User: The target is a thioredoxin-like fold domain-containing protein from Alphaproteobacteria: MLKRISMAALLVAGLTGSALADPRLIMVEQPGCAYCAAWNDEIAPAYPNTAEGKFAPLMRADLRAGPPEGIEYARRVNFTPTFILVENNTEIARIEGYPGEDFFWPIFAKLLTDKSAFEPASN

The starting binder is a nanobody: QLQLVESGGGLVQAGGSLRLSCTASGSFSTAGWFRQGPGKEREFVAVIGWFGGNTYYVDSVKGRFTISRDNAKNTLYLQMNSLKSEDTAVYYCAASRMTEDKATDYWGKGTRVTVSS

Where do they meet?

Model: The site includes target helix residues around Y35, E42, F103 and I107, a strand carrying E96, and loops containing F79 and G97 to G100. Numbering is sequential along each chain, with no antibody scheme. All structures and binding changes here are computed predictions, not laboratory measurements.

User: Taking this nanobody as the working design, what do W50V, T55K, S96L and Y106V do?

Model: Together they are predicted to be harmful. Binder W50 originally rests against target Y35 and binder S96 against target P99, while the other two positions make no steady contact. The mutant cannot be placed reliably, so the cause is unclear.

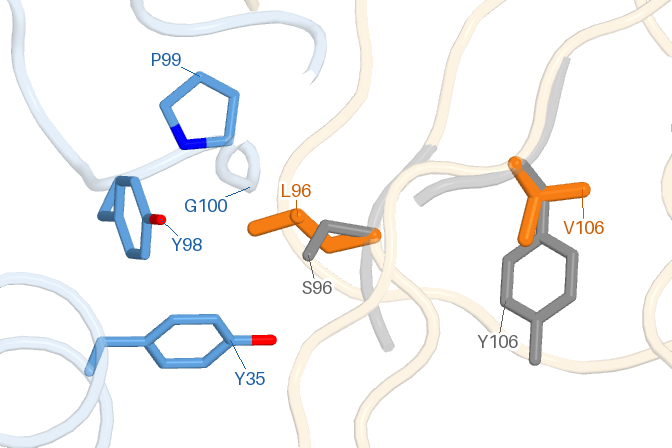
S96L and Y106V are overlaid on the earlier pose near target Y35 and P99, with old side chains gray, new ones orange and target residues blue. These views use one predicted model apiece and draw its polar contacts as dashes; some don't hold up in repeat predictions, and the text doesn't count them.

User: What about D105K alone?

Model: It is a predicted loss. Binder D105 hydrogen-bonds to the backbone of target E101 and D102, despite sharing D102's negative charge. Lysine would remove that repulsion but may fit the space poorly; its pose is too uncertain to tell.

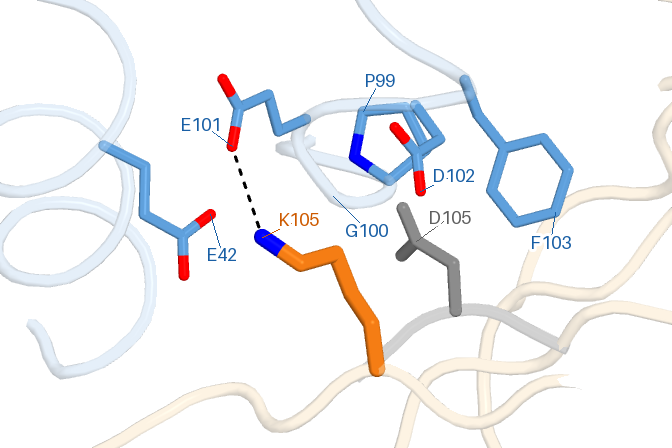
D105K is shown with target E101, D102 and F103.

User: And T30I, W50M and M98V?

Model: This mutant is predicted to be damaging. It alters binder T30, which touches target P99, and binder W50 and M98, which both meet target Y35. Shorter valine might not reach as methionine does, but no dependable pose confirms this.

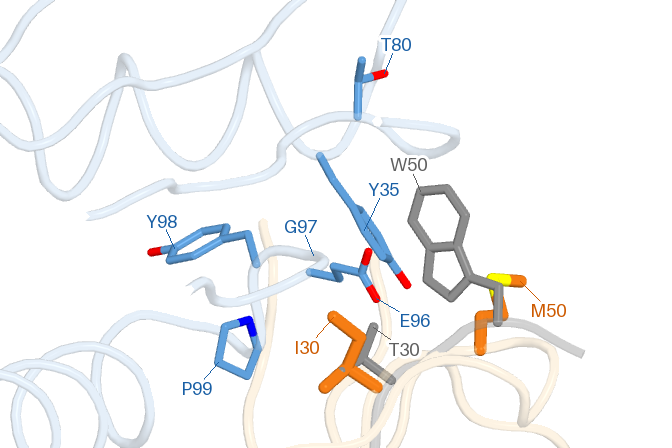
T30I and W50M appear near target Y35 and P99.

User: How do S29T, T30A and N54D fare?

Model: They are predicted to be tolerated, with no clear change, and are not kept. Beforehand, binder S29 hydrogen-bonds to target Y35 and binder N54 to target E96. Threonine preserves a hydroxyl, while aspartate could bring like charges together, but the new contacts are unresolved.

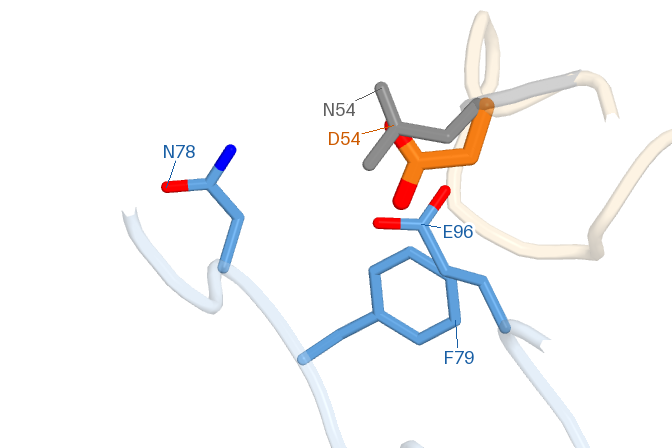
N54D is overlaid on the earlier pose near target F79 and E96.

User: What happens with S96R, R97Q and D105R?

Model: The result is a predicted loss. Arginines replace small side chains lying against target P99 and G100; binder R97 has no steady partner. Crowding may outweigh any attraction to target D102, though the mutant's placement is uncertain.

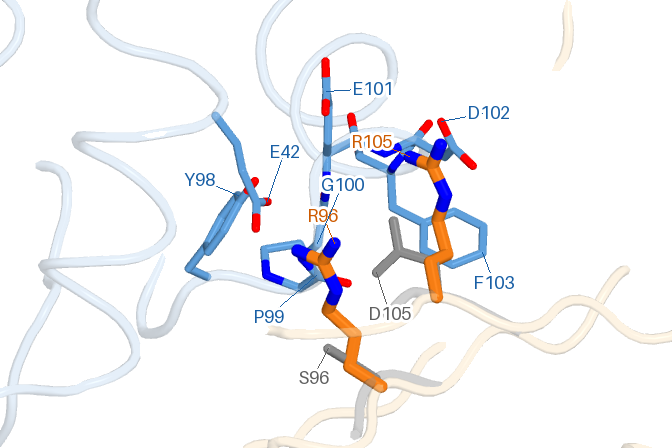
D105R and S96R are overlaid on the earlier pose beside target P99 and D102.

User: What about W50A, M98L and D105L?

Model: They are predicted to be harmful. Binder W50 and M98, both neighbours of target Y35, change along with binder D105, whose side-chain hydrogen bonding leucine cannot reproduce. Without a trustworthy pose, no single mutation takes the blame.

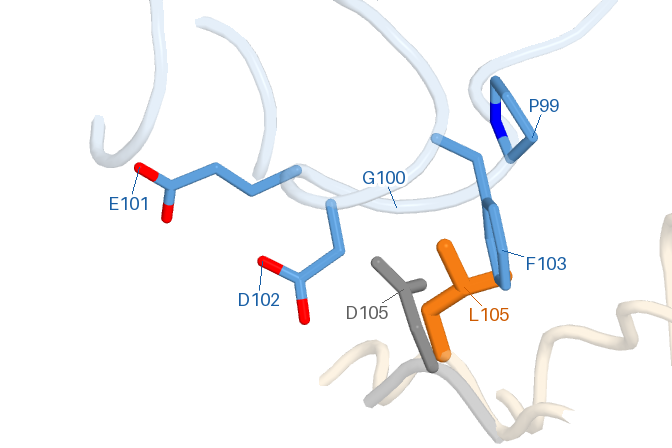
D105L is overlaid on the earlier pose beside target D102 and F103.

User: And Y56S, A94F and Y106F?

Model: These are predicted to be damaging, so the start remains the working design. Binder Y56 lies against target L111 and binder A94 against target F103. Serine could leave a gap and phenylalanine at 94 could crowd, but the mutant has no settled pose.

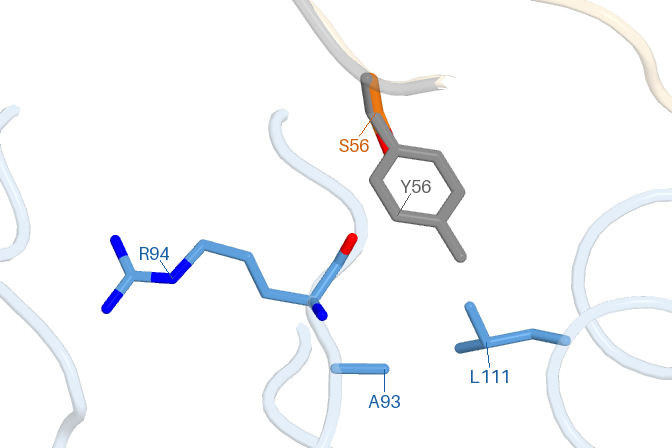
Y56S is overlaid on the earlier pose near target R94 and L111.

User: What do Y56W and A103Y do?

Model: They bring a large predicted gain, and this mutant becomes the working design. Binder A103 touches target Y98 and makes a backbone hydrogen bond to target E42. Tyrosine gives up that bond but spreads across target Y35, A38, Y98, P99 and G100, hydrogen-bonding to the P99 backbone. Filling this largely nonpolar patch plausibly helps.

Credit is uncertain, because binder position 56 also shifts from target L111 to I107 and K110. Elsewhere, binder T30 gains a bond to the target P99 backbone and contact with target F103, while binder N54 loses its bond to target E96.

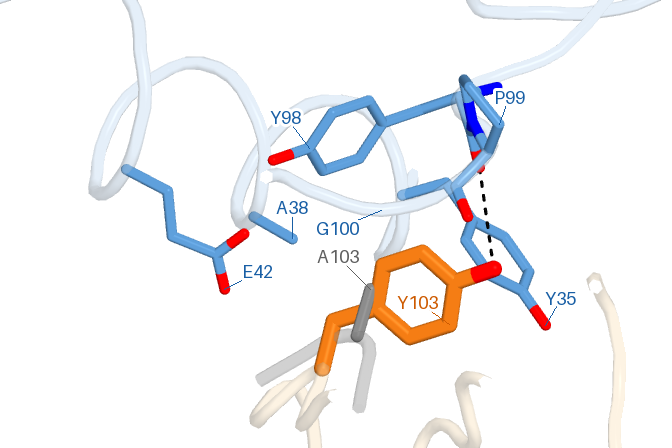
A103Y is shown among target Y35, A38, Y98 and P99.

User: How about S29T, G52N, W56Y and Y103M?

Model: They are predicted to be helpful, and all carry forward. Binder M103 covers the same patch as tyrosine, trading the bond to target P99 for a backbone bond to target E42. Binder T29 keeps serine's hydrogen bond to target Y35 and adds packing, plausibly through its extra methyl group. The restored binder Y56 touches target I107, and binder N52 has no steady partner.

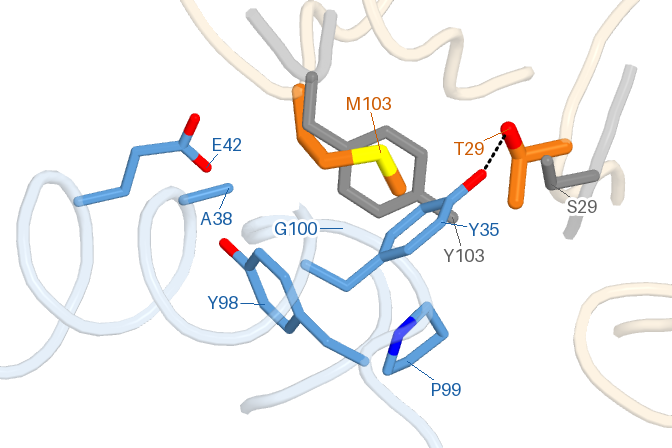
Y103M and S29T appear with target Y35, E42 and Y98.

User: What comes of T30A, W50A and D105L?

Model: The combination is predicted to be advantageous and becomes the working design. Binder L105 lies against target D102 and F103, exchanging a hydrogen bond and a charge repulsion for nonpolar contact. Binder A30 loses its hydrogen bond but stays against target P99 and F103. Binder W50, by now touching target E96, G97, P99 and I107, gives up those contacts as alanine, while binder F51 reaches target Y35 and binder N52 bonds to target E96.

W50A and D105L also appear in the predicted loss with M98L, so the accompanying residues seem to matter.

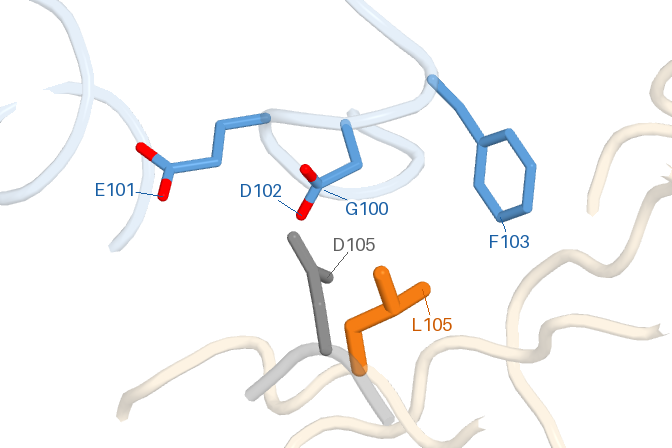
D105L is shown beside target D102 and F103.

User: And M103A with L105I?

Model: That pair is a large predicted loss. Alanine lacks the reach of binder M103 across target Y35, Y98, P99 and G100, and isoleucine changes the shape facing target F103. An emptied patch is a plausible cause, but no reliable pose supports it.

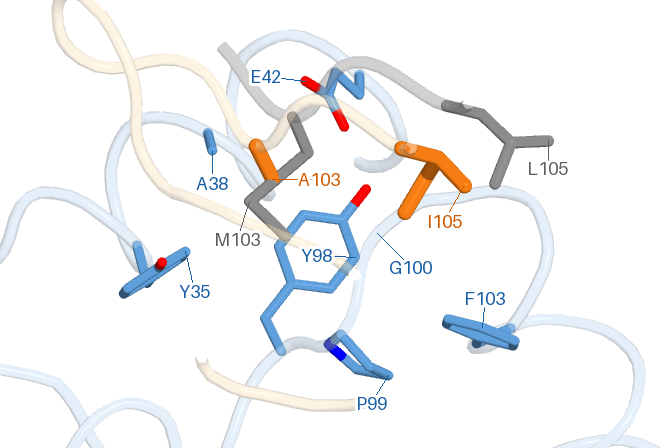
M103A and L105I appear near target Y35, Y98 and F103.

User: What about N52I, Y56L and M103L?

Model: They are predicted to be very damaging. Binder I52 touches target F79 and E96 but cannot make asparagine's hydrogen bond to that glutamate. Binder L56 still meets target I107 and adds K110, while binder L103 retains methionine's contacts. Putting a nonpolar group against a carboxylate may be the cost, though that mutation is not isolated.

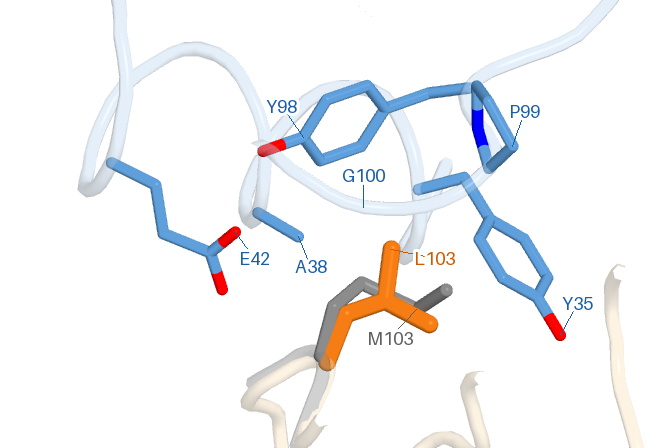
M103L is shown among target Y35, Y98 and P99.

User: How do T29E, F51I, N54T and L105F fare?

Model: A large predicted loss follows. Binder E29 keeps its contacts with target Y35, but binder I51 loses that ring, and binder T54 has no steady partner. Binder F105 adds target G100 while binder S96 loses target F103, so the bulkier ring may disturb its neighbours. These modest shifts do not fully explain the size of the loss.

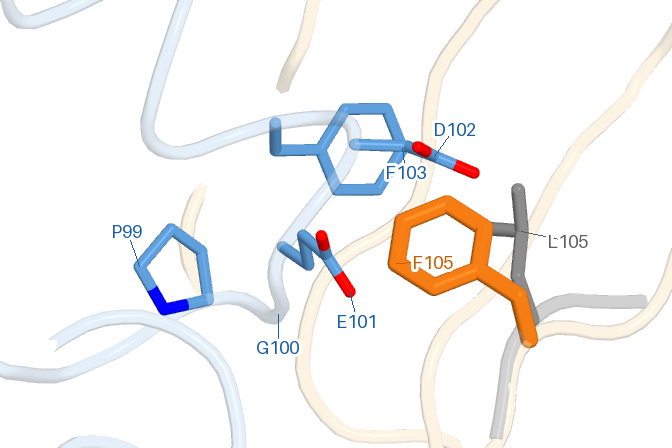
L105F appears beside target G100, D102 and F103.

User: What does G49I do alone?

Model: It is predicted to be helpful and joins the working design. Glycine makes no steady contact, whereas isoleucine reaches target P99, whose nonpolar ring suits a hydrocarbon side chain. Binder F51 also moves from target Y35 to E96. This mutation earns the credit itself, probably by filling unused space.

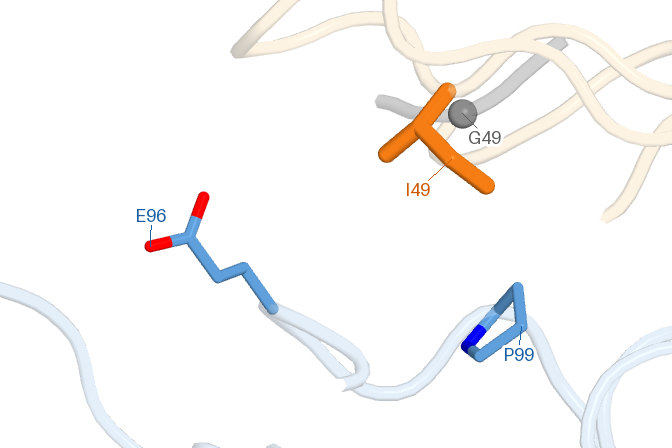
G49I is shown with target E96 and P99.

User: And A30S, F51L and S96G?

Model: They are predicted to be harmful. Binder S30 loses target F103, and binder L51 loses target E96. Glycine removes binder S96's contact with target F103 and its hydrogen bond to the target P99 backbone. Binder T29's bond to target Y35 also goes, and new contacts from binder A94 and W107 apparently fail to compensate.

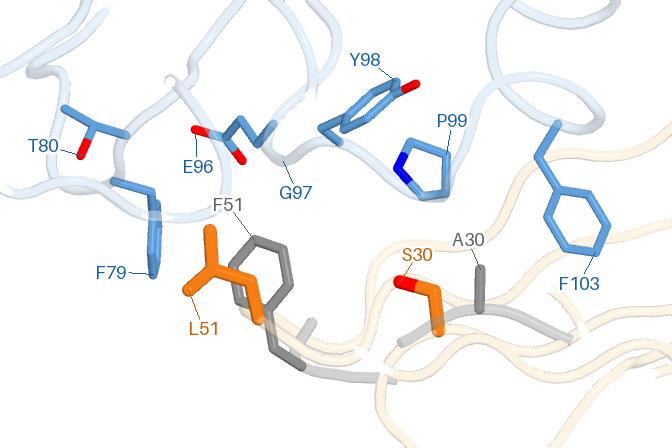
F51L and A30S appear near target F79, E96, P99 and F103.

User: What happens with N54Y and M103S?

Model: This mutant is predicted to be strongly damaging. Binder S103 adds a hydrogen bond to target E42 but abandons methionine's packing across target Y35, Y98, P99 and G100, likely a poor trade. Binder Y54 finds no steady partner, and binder N52 loses its bond to target E96, which may also contribute.

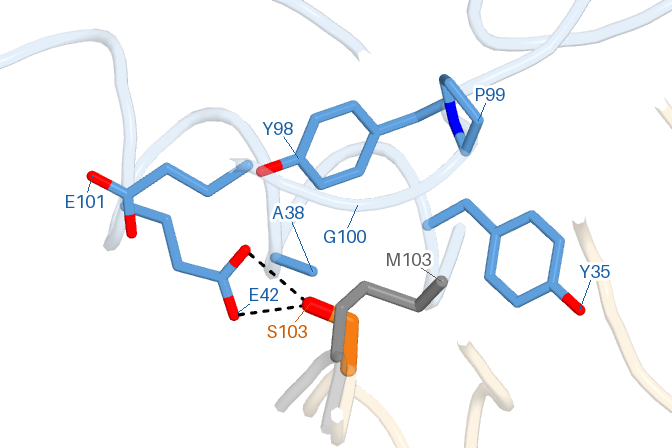
M103S is shown with target Y35, E42 and Y98.

User: What about K102R and M103L?

Model: They are predicted to be harmless, with no clear gain, so the working design stays. Binder position 102 only grazes target E42 either way, and binder L103 preserves methionine's contacts. This suggests that the earlier large loss involving M103L owes more to N52I or Y56L.

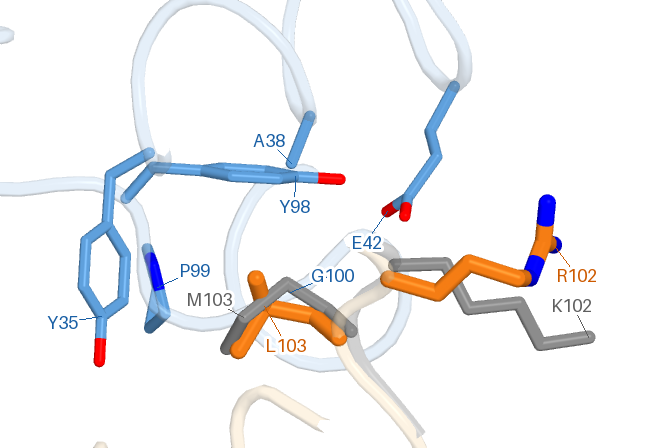
M103L and K102R appear near target Y35, E42 and Y98.

User: Which design is best overall?

Model: The design carrying S29T, T30A, G49I, W50A, G52N, A103M and D105L, a large predicted gain over the start with a confidently modelled interface: QLQLVESGGGLVQAGGSLRLSCTASGSFTAAGWFRQGPGKEREFVAVIIAFNGNTYYVDSVKGRFTISRDNAKNTLYLQMNSLKSEDTAVYYCAASRMTEDKMTLYWGKGTRVTVSS

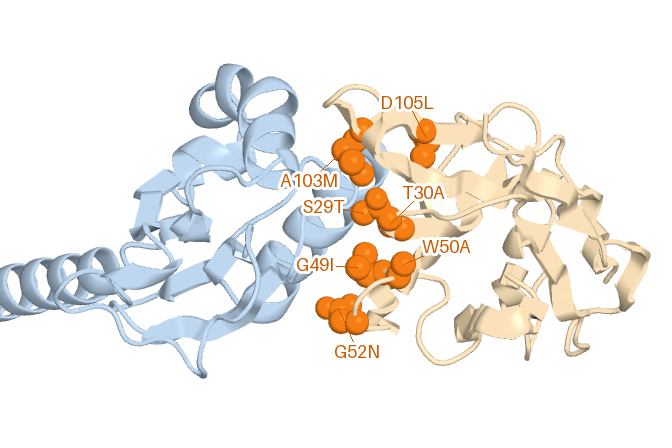
The whole final complex shows the target in pale blue and the binder in pale orange, with side chains that differ from the start as orange spheres.

User: What does this target want from a binder?

Model: The predictions favor nonpolar coverage of target Y35, Y98 to G100, and F103. Binder position 103 suits a substantial hydrophobic side chain: methionine, leucine or tyrosine. Isoleucine at binder 49, against target P99, is the only gain traced to one mutation. Binder A30 and L105 meet target F103, supported by binder F34, F44 and V47, while binder M98 covers target A34, Y35 and A38. The rings of binder F51 and Y56 meet target F79 and I107, respectively.

The favored design also keeps hydrogen bonds from binder T29 to target Y35, binder N52 to target E96 and binder S96 to the target P99 backbone, plus a salt bridge from binder D59 to target K110.

On the binder, the predictions disfavor alanine or serine at 103, positive charge at 105, and replacing S96, N52 or M98. Apart from D105K, those warnings come from combined mutations and are correspondingly tentative.